User: I'm looking at a nanobody aimed at a CI-like, phage-associated repressor from Streptococcus, whose sequence here may be one domain of the protein. Before we change anything, how does the starting design sit on it? Here are the two chains.
Target, the repressor: MPIENKDIFSKNLKYYMDKKGVDRNQLCSDLDLKYTTVRDWIKGITYPRIGKIELLANYFGINKSDLIEEKSTIPSATPKTVSNDVLRLDRDLPQKLDTVRKYASR
Starting nanobody: QVQLVESGGGLVQAGGSLRLSCAASGSIDSDIMMGWYRQAPGKQRELVAAINSRGKAYYADSVKGRFTLSRDNAKNTVYLQMNSLKPEDTAVYYCNVSDDDDYWGQGTQVTVSS

Folding the sequences together gives this model.
Amino acid sequence: MPIENKDIFSKNLKYYMDKKGVDRNQLCSDLDLKYTTVRDWIKGITYPRIGKIELLANYFGINKSDLIEEKSTIPSATPKTVSNDVLRLDRDLPQKLDTVRKYASR
Amino acid sequence: QVQLVESGGGLVQAGGSLRLSCAASGSIDSDIMMGWYRQAPGKQRELVAAINSRGKAYYADSVKGRFTLSRDNAKNTVYLQMNSLKPEDTAVYYCNVSDDDDYWGQGTQVTVSS
């Protein structure tokens, strides 16, 4: 498996864009990126340089590995990246007991 | 082609301050990210701070509240004001201009003694 996997990066980038609630235009505006550059990353055509990976990781509040490594299991509410923060009120106490509790997981 | 001239590094005691500057020259688009990365011995290069062309700055968590990045678009120059320096801030600091290609300065040493 190649170290620089364009498809893995593309998948992770789309995931964190959805989680943060930003589209391609907002990402470009915030980080002074060209639209075609981000488009090609999203399509899996190109792979970013290390400086851009660092910048993106900082922007999303994540580690570089979260962008460049394949995810096997991610302990988060990944399928719901909508900005309805009410659904995530108790995230400060998540899954310490590996429990899906009604009051914590709603 | 872009040339980056860094200055302001040096030796300082913990709690002290330094101000880094980086002037970019050459064929530079007006809408580019500029910033600073650092690398300590045996560690990976990491983002310190970056600022977009409209003046919005992004900081690593480890430097928030202590470092301030500003830019002078007329001079294509960024300034990193580093206050309350700690020994863990010791590193080579690299200026970066992020375009289609990344352009890097030669680096300036910052050493913070206890």

Expert: Everything we discuss, poses and outcomes alike, is a structure prediction model's opinion of the interface, not a laboratory measurement. Residues are numbered straight along each chain.

In the modelled pose, CDR2 does much of the polar work. The side chains of N52 and Y58 hydrogen-bond to the backbone of the target's D30, S53 bonds to the target's D32 through both side chain and backbone, and R54 bonds to the target's S29. Y58 also packs on the target's L31 and Y59. In CDR1, M33 rests against the target's L31, D32 and L55. CDR3 brings a run of acids to a basic patch: D100 pairs with the target's K34, D101 with R49 and D102 with K52, while S98 hydrogen-bonds to K52. Framework residues Y37, Q44, L47 and W104 contact the target's G51, E54, L55, N58 and K64.

User: Start with R54 in CDR2. What is the predicted outcome of R54→Y on complex formation with the target?

Expert: Complex formation is predicted to be strongly disfavoured, so the starting design remains the current lead. R54 hydrogen-bonds to the target's S29, reaching both its side chain and its backbone. With Y54 the model no longer settles on a reliable pose. A likely reason is that tyrosine lacks arginine's positive charge and offers far less hydrogen-bonding capacity.

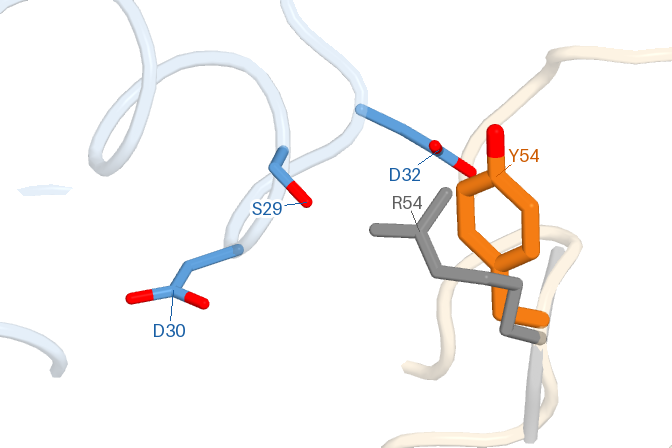
Close-up of R54→Y, with the old side chain gray, the new one orange and the target's S29, D30 and D32 blue. Only one of the repeated predictions is pictured each time, with dashes for its possible hydrogen bonds; the text goes by what most predictions agree on, which may be fewer bonds.

User: Now a triple substitution, I32→L/R54→M/Y58→M, covering CDR1 and CDR2. In the model, does it tighten or loosen the complex?

Expert: It loosens the modelled complex by a wide margin, and the current lead stands. I32 only grazes the target's D32, but R54 holds S29, and Y58 bonds to the backbone of D30 while packing on D30, L31 and Y59. Afterwards none of the three has a dependable placement. Two polar anchors become greasy methionines, which plausibly costs hydrogen bonds, though the trial cannot divide the blame.

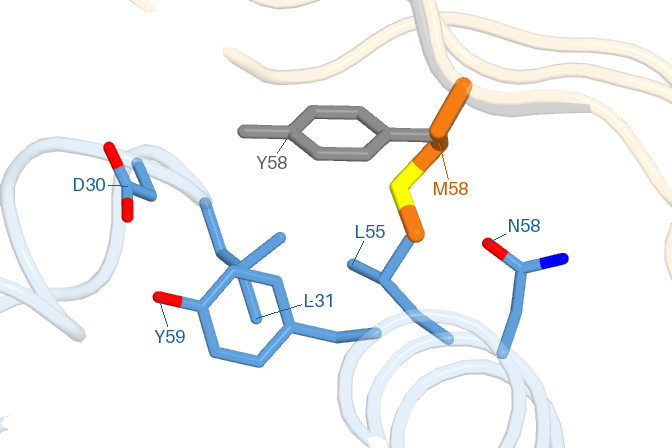
Close-up of Y58→M laid onto the earlier design's pose, with the target's D30, L31, L55, N58 and Y59 in blue.

User: On to CDR3, where D101 pairs with the target's R49. Is D101→P bad news for predicted binding?

Expert: No, good news: predicted binding improves, and the P101 design becomes the current lead. That is surprising from the contacts, because the salt bridge to R49 disappears and P101 merely brushes that residue. D100 also lets go of K34, and M33 loses its contact with D32, while L47 gains packing on E54. Perhaps the stiffer proline suits the loop, but the contacts alone don't explain the gain.

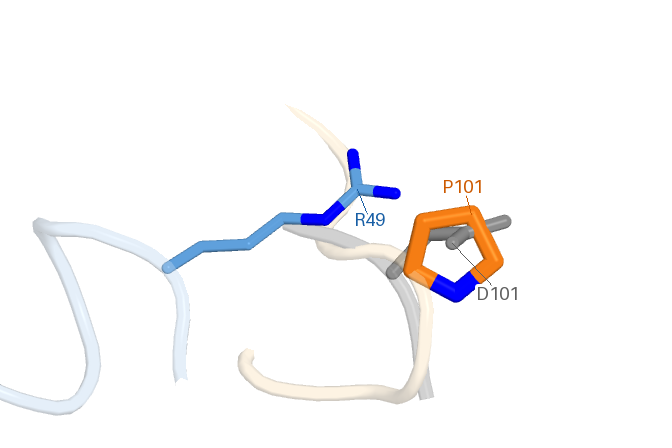
Close-up of D101→P, with the target's R49 in blue.

User: With P101 in place, try I32→P/R54→L/Y58→F. What is the predicted outcome for complex formation?

Expert: Complex formation is predicted to be strongly disfavoured, and the P101 design stays in front. Before the change, R54 bonds to the target's S29, and Y58 bonds to the backbone of D30 and packs on L31 and Y59. Afterwards the model cannot place the interface with confidence. Leucine removes arginine's charge and polarity, and phenylalanine keeps the ring but drops the hydroxyl; either could hurt, as could the proline in CDR1. The trial doesn't separate them.

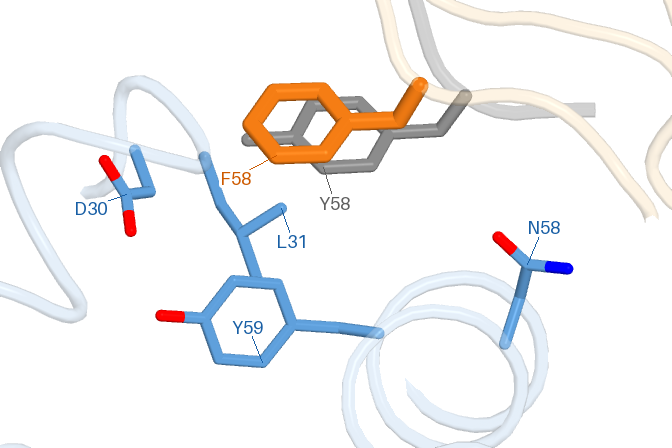
Close-up of Y58→F, with the target's D30, L31, N58 and Y59 in blue.

User: Back to position 101, which now only brushes the target's R49. Does P101→Q tighten or loosen the modelled complex?

Expert: It loosens it severely, so P101 is kept. Glutamine is polar but uncharged, so it restores neither the original acid nor the proline's stiffness, and the model finds no trustworthy pose. P101 had little contact to lose, so the size of the drop isn't explained by what it touched.

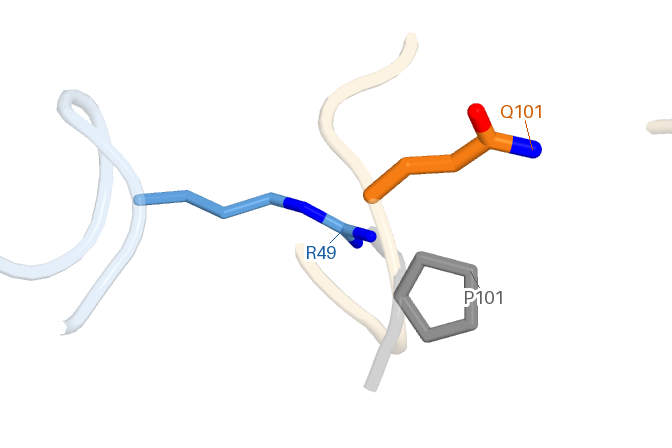
Close-up of P101→Q, with the target's R49 in blue.

User: Is R54→G, which strips that CDR2 position of its side chain, bad news for predicted binding?

Expert: Yes, predicted binding suffers badly, and the current lead is unchanged. Glycine has nothing with which to replace the arginine side chain's bonds to the target's S29, and the pose becomes unreliable. The simplest inference is that this position needs a side chain able to make those polar contacts.

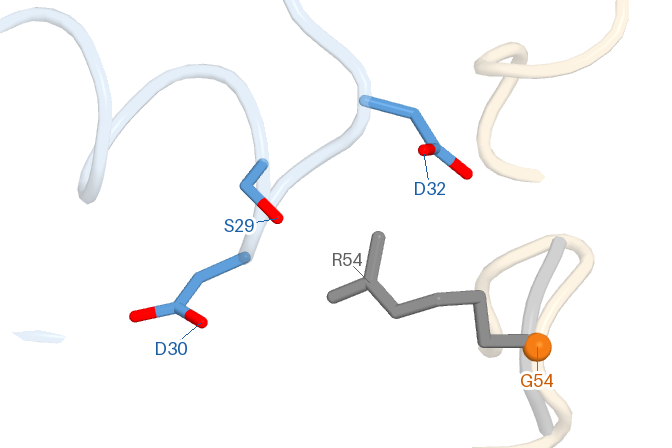
Close-up of R54→G laid onto the earlier design's pose, with the target's S29, D30 and D32 in blue.

User: Next door is S53, bonded to the target's D32. What does the model expect of S53→H for complex formation?

Expert: Complex formation is predicted to be strongly disfavoured, leaving the current lead as it was. S53 meets D32 twice, once through its hydroxyl and once through its backbone. Histidine can also hydrogen-bond, but it is much bulkier, so crowding is a reasonable suspicion. No firm pose emerges to confirm it.

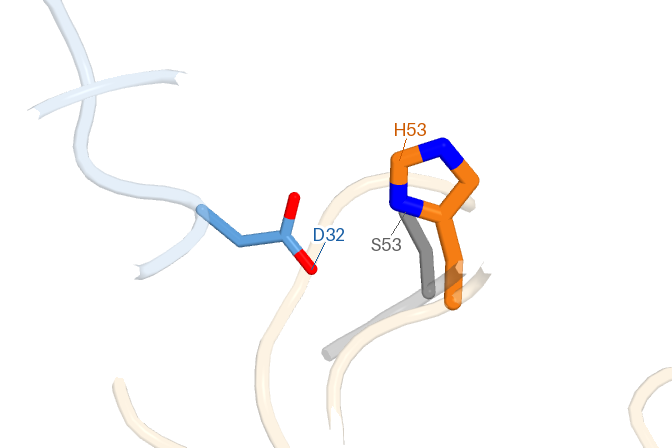
Close-up of S53→H laid onto the earlier design's pose, with the target's D32 in blue.

User: Y58 has only been changed alongside other residues. On its own, does Y58→V tighten or loosen the modelled complex?

Expert: It loosens the complex heavily, and Y58 stays in the current lead. This time the loss belongs to position 58 alone. The tyrosine's hydroxyl bonds to the backbone of the target's D30 and its ring packs on L31 and Y59. Valine is smaller and has neither ring nor hydroxyl, so it probably forfeits both kinds of contact; the model gives no confident arrangement.

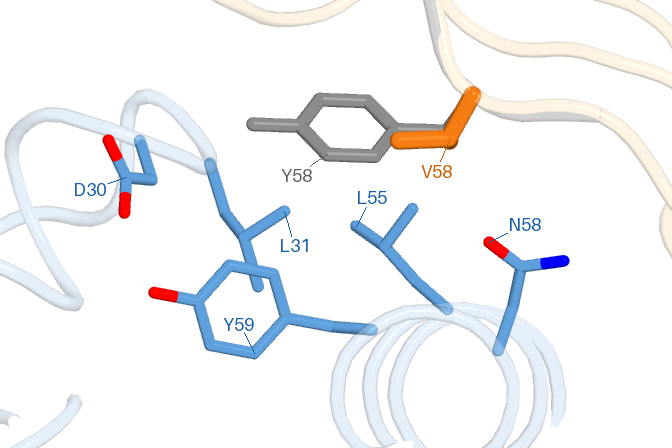
Close-up of Y58→V laid onto the earlier design's pose, with the target's D30, L31, L55, N58 and Y59 in blue.

User: R54→Y was tried before P101 arrived. Placed on the current lead, is it bad news for predicted binding?

Expert: Yes, predicted binding again falls sharply, and R54 remains. The arginine still bonds to the target's S29 in this background, and the tyrosine version still lacks a pose the model trusts. The proline in CDR3 doesn't rescue it, which fits the idea that the arginine's polar, charged side chain matters in its own right.

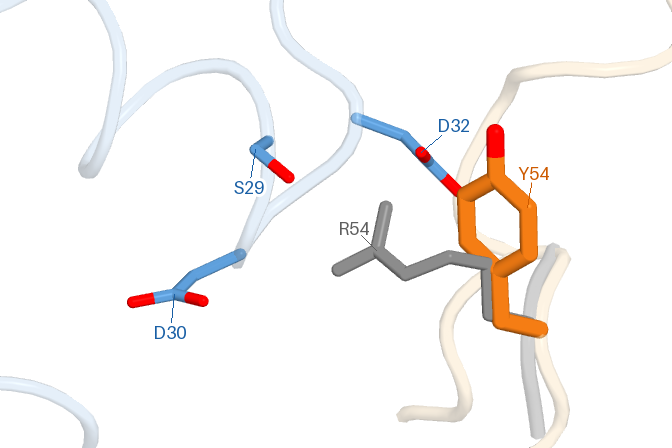
Close-up of R54→Y laid onto the earlier design's pose, with the target's S29, D30 and D32 in blue.

User: N52, also in CDR2, bonds to the backbone of the target's D30. What is the predicted outcome of N52→T?

Expert: Complex formation is predicted to be strongly disfavoured, so N52 is retained. Threonine is polar too, but it carries a hydroxyl in place of asparagine's amide and is a little shorter. It may be unable to replace the bond to D30. With no reliable pose, that remains an inference.

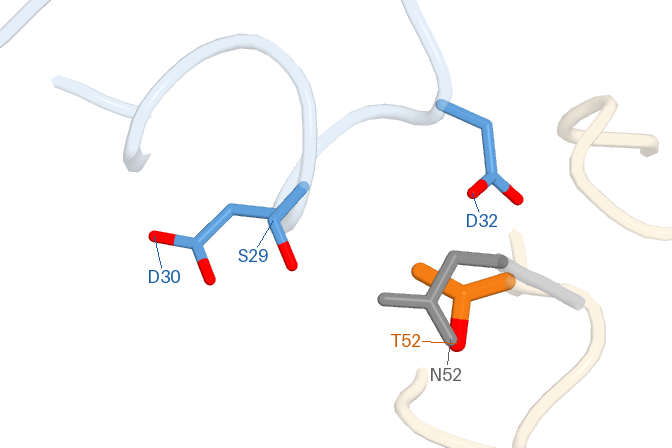
Close-up of N52→T laid onto the earlier design's pose, with the target's S29, D30 and D32 in blue.

User: In the current lead, D99 in CDR3 forms a salt bridge with the target's K34. Does the charge reversal D99→R tighten or loosen the modelled complex?

Expert: It tightens the modelled complex, and R99 joins P101 in the new current lead. The salt bridge is lost and R99 now sits near K34, a like charge that should count against it. In return its side chain bonds to the backbone of the target's D32, and its own backbone keeps a bond to K52. The nearby acid may help offset the repulsion, though the contacts are mixed and don't settle why the change ranks better.

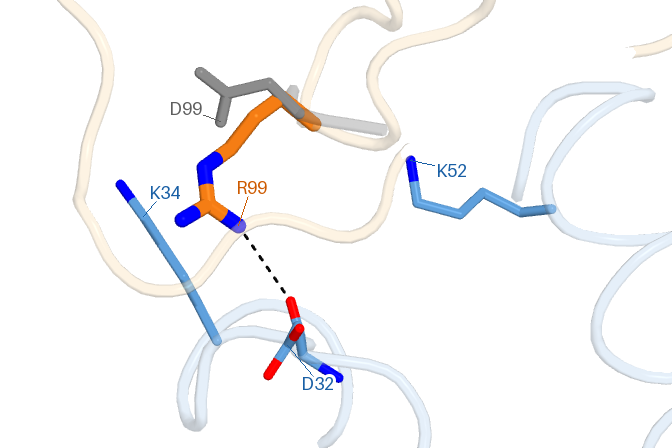
Close-up of D99→R, with the target's D32, K34 and K52 in blue.

User: S98, one step earlier in CDR3, hydrogen-bonds to the target's K52. Is S98→D bad news for predicted binding?

Expert: Yes, predicted binding suffers greatly, and S98 stays. An acid facing a lysine looks sensible on charge alone, yet the model loses its confident pose. Aspartate is larger than serine, so limited room is one possible reason; the contacts offer no direct proof.

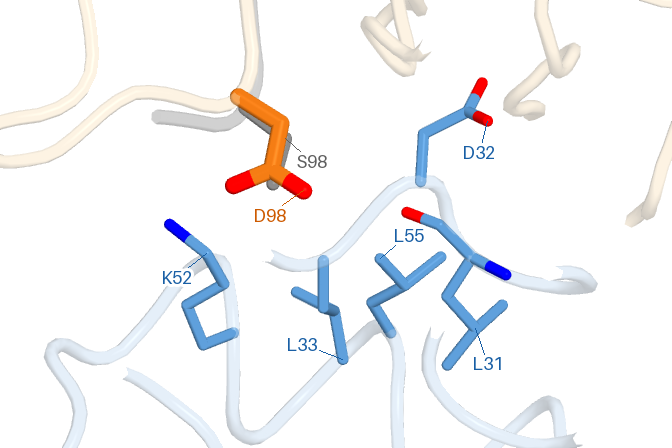
Close-up of S98→D laid onto the earlier design's pose, with the target's L31, D32, L33, K52 and L55 in blue.

User: Consider D31→N/I32→Y/Y59→F together, two in CDR1 and one in CDR2. What is predicted for complex formation?

Expert: Complex formation is predicted to be favoured, and all three substitutions enter the current lead. The listed contacts hardly move: positions 31 and 32 still only skim the target's D32, and residue 59 still bonds to N58 through its backbone. That bond doesn't use the tyrosine's hydroxyl, so phenylalanine can plausibly keep it. What produces the gain is unclear, and no single substitution can claim it.

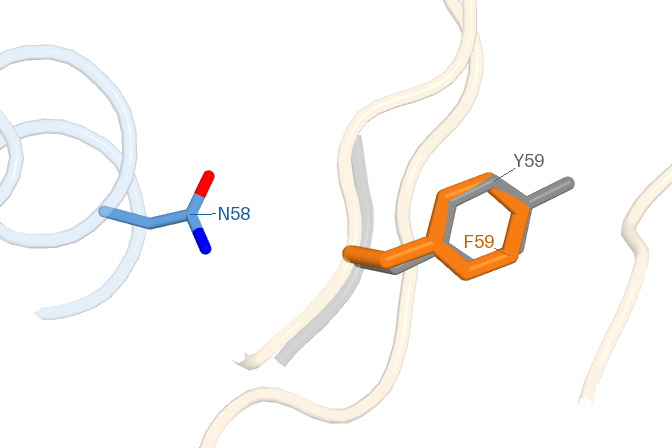
Close-up of Y59→F, with the target's N58 in blue.

User: M33 in CDR1 packs on the target's L31, D32 and L55. Does M33→W tighten or loosen the modelled complex?

Expert: It loosens the complex drastically, and M33 is kept. Tryptophan is also hydrophobic, but it is larger and more rigid than methionine. The likeliest inference is that the extra bulk doesn't fit where the slimmer side chain does. The model offers no secure pose to check this against.

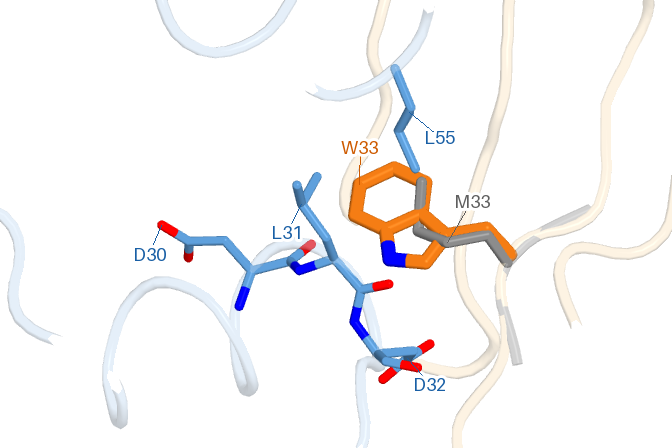
Close-up of M33→W laid onto the earlier design's pose, with the target's D30, L31, D32 and L55 in blue.

User: D102, late in CDR3, makes a salt bridge with the target's K52. Is D102→Q bad news for predicted binding?

Expert: Yes, predicted binding drops steeply, and D102 remains. Q102 still packs on K52, but without a negative charge it cannot form the salt bridge. The neighbours slip as well: R99 loses its backbone bond to K52, and D100 loses its salt bridge there. Loss of charge is the plainest explanation.

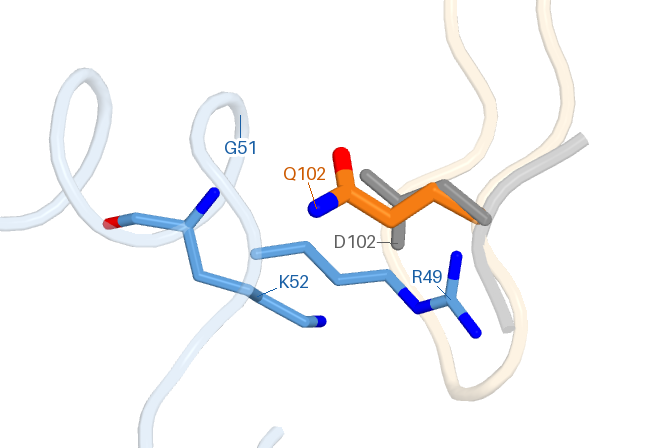
Close-up of D102→Q, with the target's R49, G51 and K52 in blue.

User: Histidine has been tried at position 53. What is the predicted outcome of going smaller, with S53→G?

Expert: Complex formation is predicted to be strongly disfavoured, so the serine stays. Glycine removes the hydroxyl that bonds to the target's D32. Its backbone could in principle still bond, but the pose is no longer dependable. Taken with the histidine result, this suggests a need for something both small and polar.

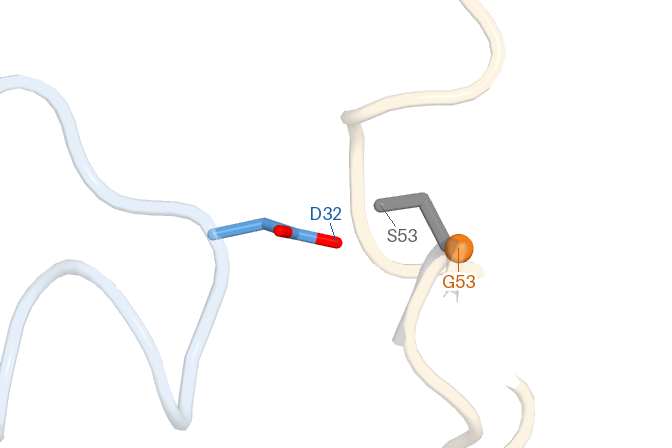
Close-up of S53→G laid onto the earlier design's pose, with the target's D32 in blue.

User: P101 has no steady target contact in the current lead. Does P101→E tighten or loosen the modelled complex?

Expert: Neither; the modelled complex ranks about the same, and P101 is kept. E101 makes no steady contact either. Beside it, D100 trades its salt bridge with the target's K52 for one with K34, plus packing there. One acid-lysine pairing replaces another, which may be why little changes overall.

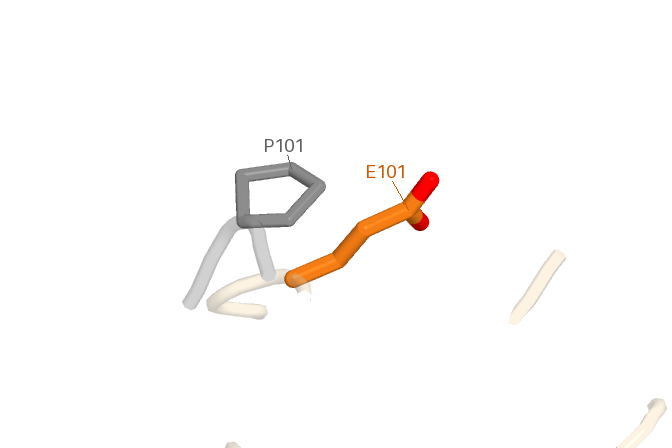
Close-up of P101→E, where no target residue is close enough to be drawn.

User: Then D100 itself, which bonds to the target's T37 and pairs with K52. Is D100→S bad news for predicted binding?

Expert: Yes, predicted binding falls a long way, and D100 stays. S100 makes no steady contact with the target, losing both the hydrogen bond to T37 and the salt bridge to K52. Serine is polar but shorter and uncharged, so it cannot replace the ionic pairing.

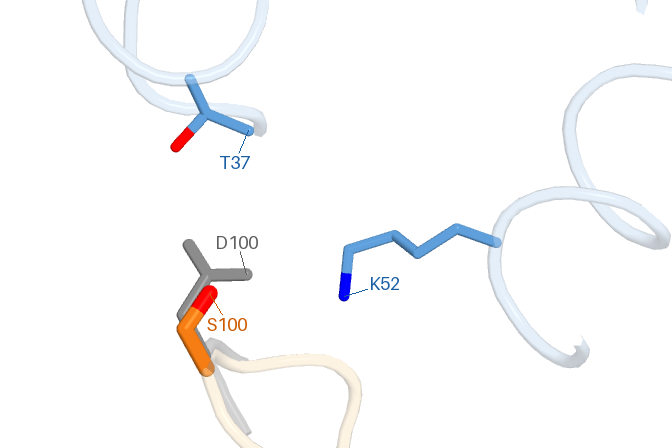
Close-up of D100→S, with the target's T37 and K52 in blue.

User: Return to S98 and remove its side chain. What does S98→G do to predicted complex formation?

Expert: Complex formation is predicted to be favoured, and G98 becomes part of the current lead. The price is visible around the target's K52: the serine's hydrogen bond goes, as do the backbone bond from R99 and the salt bridges from D100 and D102. In exchange, R99 packs on the target's D32, L33 and K34. Glycine's small size and flexibility may let the loop settle differently, which would also fit the poor showing of the larger aspartate.

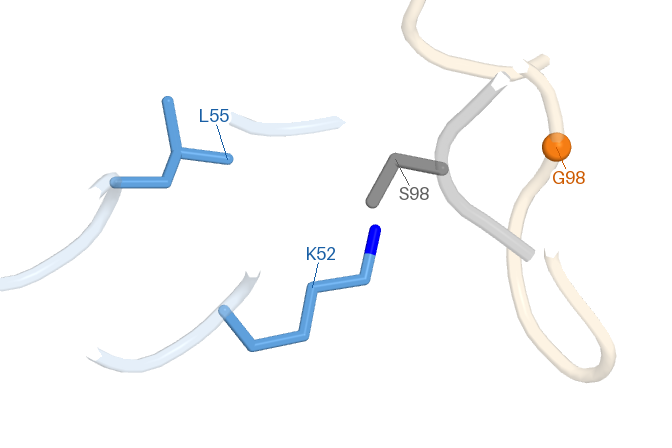
Close-up of S98→G, with the target's K52 and L55 in blue.

User: Where does that leave the design?

Expert: That last lead is the overall best, predicted to be far better than the start. It carries D31→N, I32→Y, Y59→F, S98→G, D99→R and D101→P.
Final nanobody: QVQLVESGGGLVQAGGSLRLSCAASGSIDSNYMMGWYRQAPGKQRELVAAINSRGKAYFADSVKGRFTLSRDNAKNTVYLQMNSLKPEDTAVYYCNVGRDPDYWGQGTQVTVSS

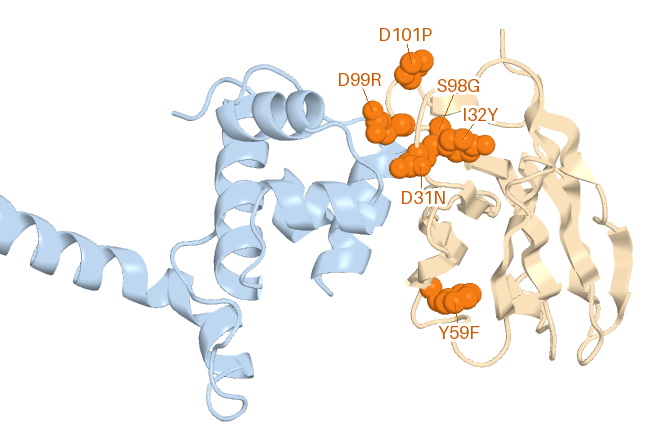
The whole final complex, target pale blue and nanobody pale orange, with the side chains that differ from the start shown as orange spheres.

User: So what does this target want from a binder?

Expert: The predictions favor keeping CDR2's polar grip. Position 54 wants arginine, which bonds to the target's S29 and in the final model also pairs with D32; tyrosine and glycine both fail there alone. Position 53 wants a small hydroxyl side chain for D32, and position 52 favors asparagine over threonine for the backbone of D30. Position 58 favors tyrosine over valine, while phenylalanine and methionine failed only in company, so their own effects are unknown. At 59, phenylalanine is tolerated within a winning trio.

Position 33 wants a slim hydrophobic side chain against L31, D32 and L55, not tryptophan. Framework residues Y37, Q44, L47 and W104 keep their contacts throughout the final model, but no substitution tests them.

CDR3 needs more caution. Acids at 100 and 102 are favored over serine and glutamine respectively, although D102 has no listed contact in the final pose, so its role there is less certain. Arginine at 99 does well near D32 despite K34's like charge. Position 98 favors glycine over serine, and aspartate is best avoided. At 101, proline beats the original aspartate, glutamate matches proline in a later background, and glutamine does badly, with no simple rule to cover all of them.

The broad lesson is to protect the polar anchors and the snug hydrophobic contact, and not to assume that adding charge or bulk, or preserving every salt bridge, will improve the predicted complex.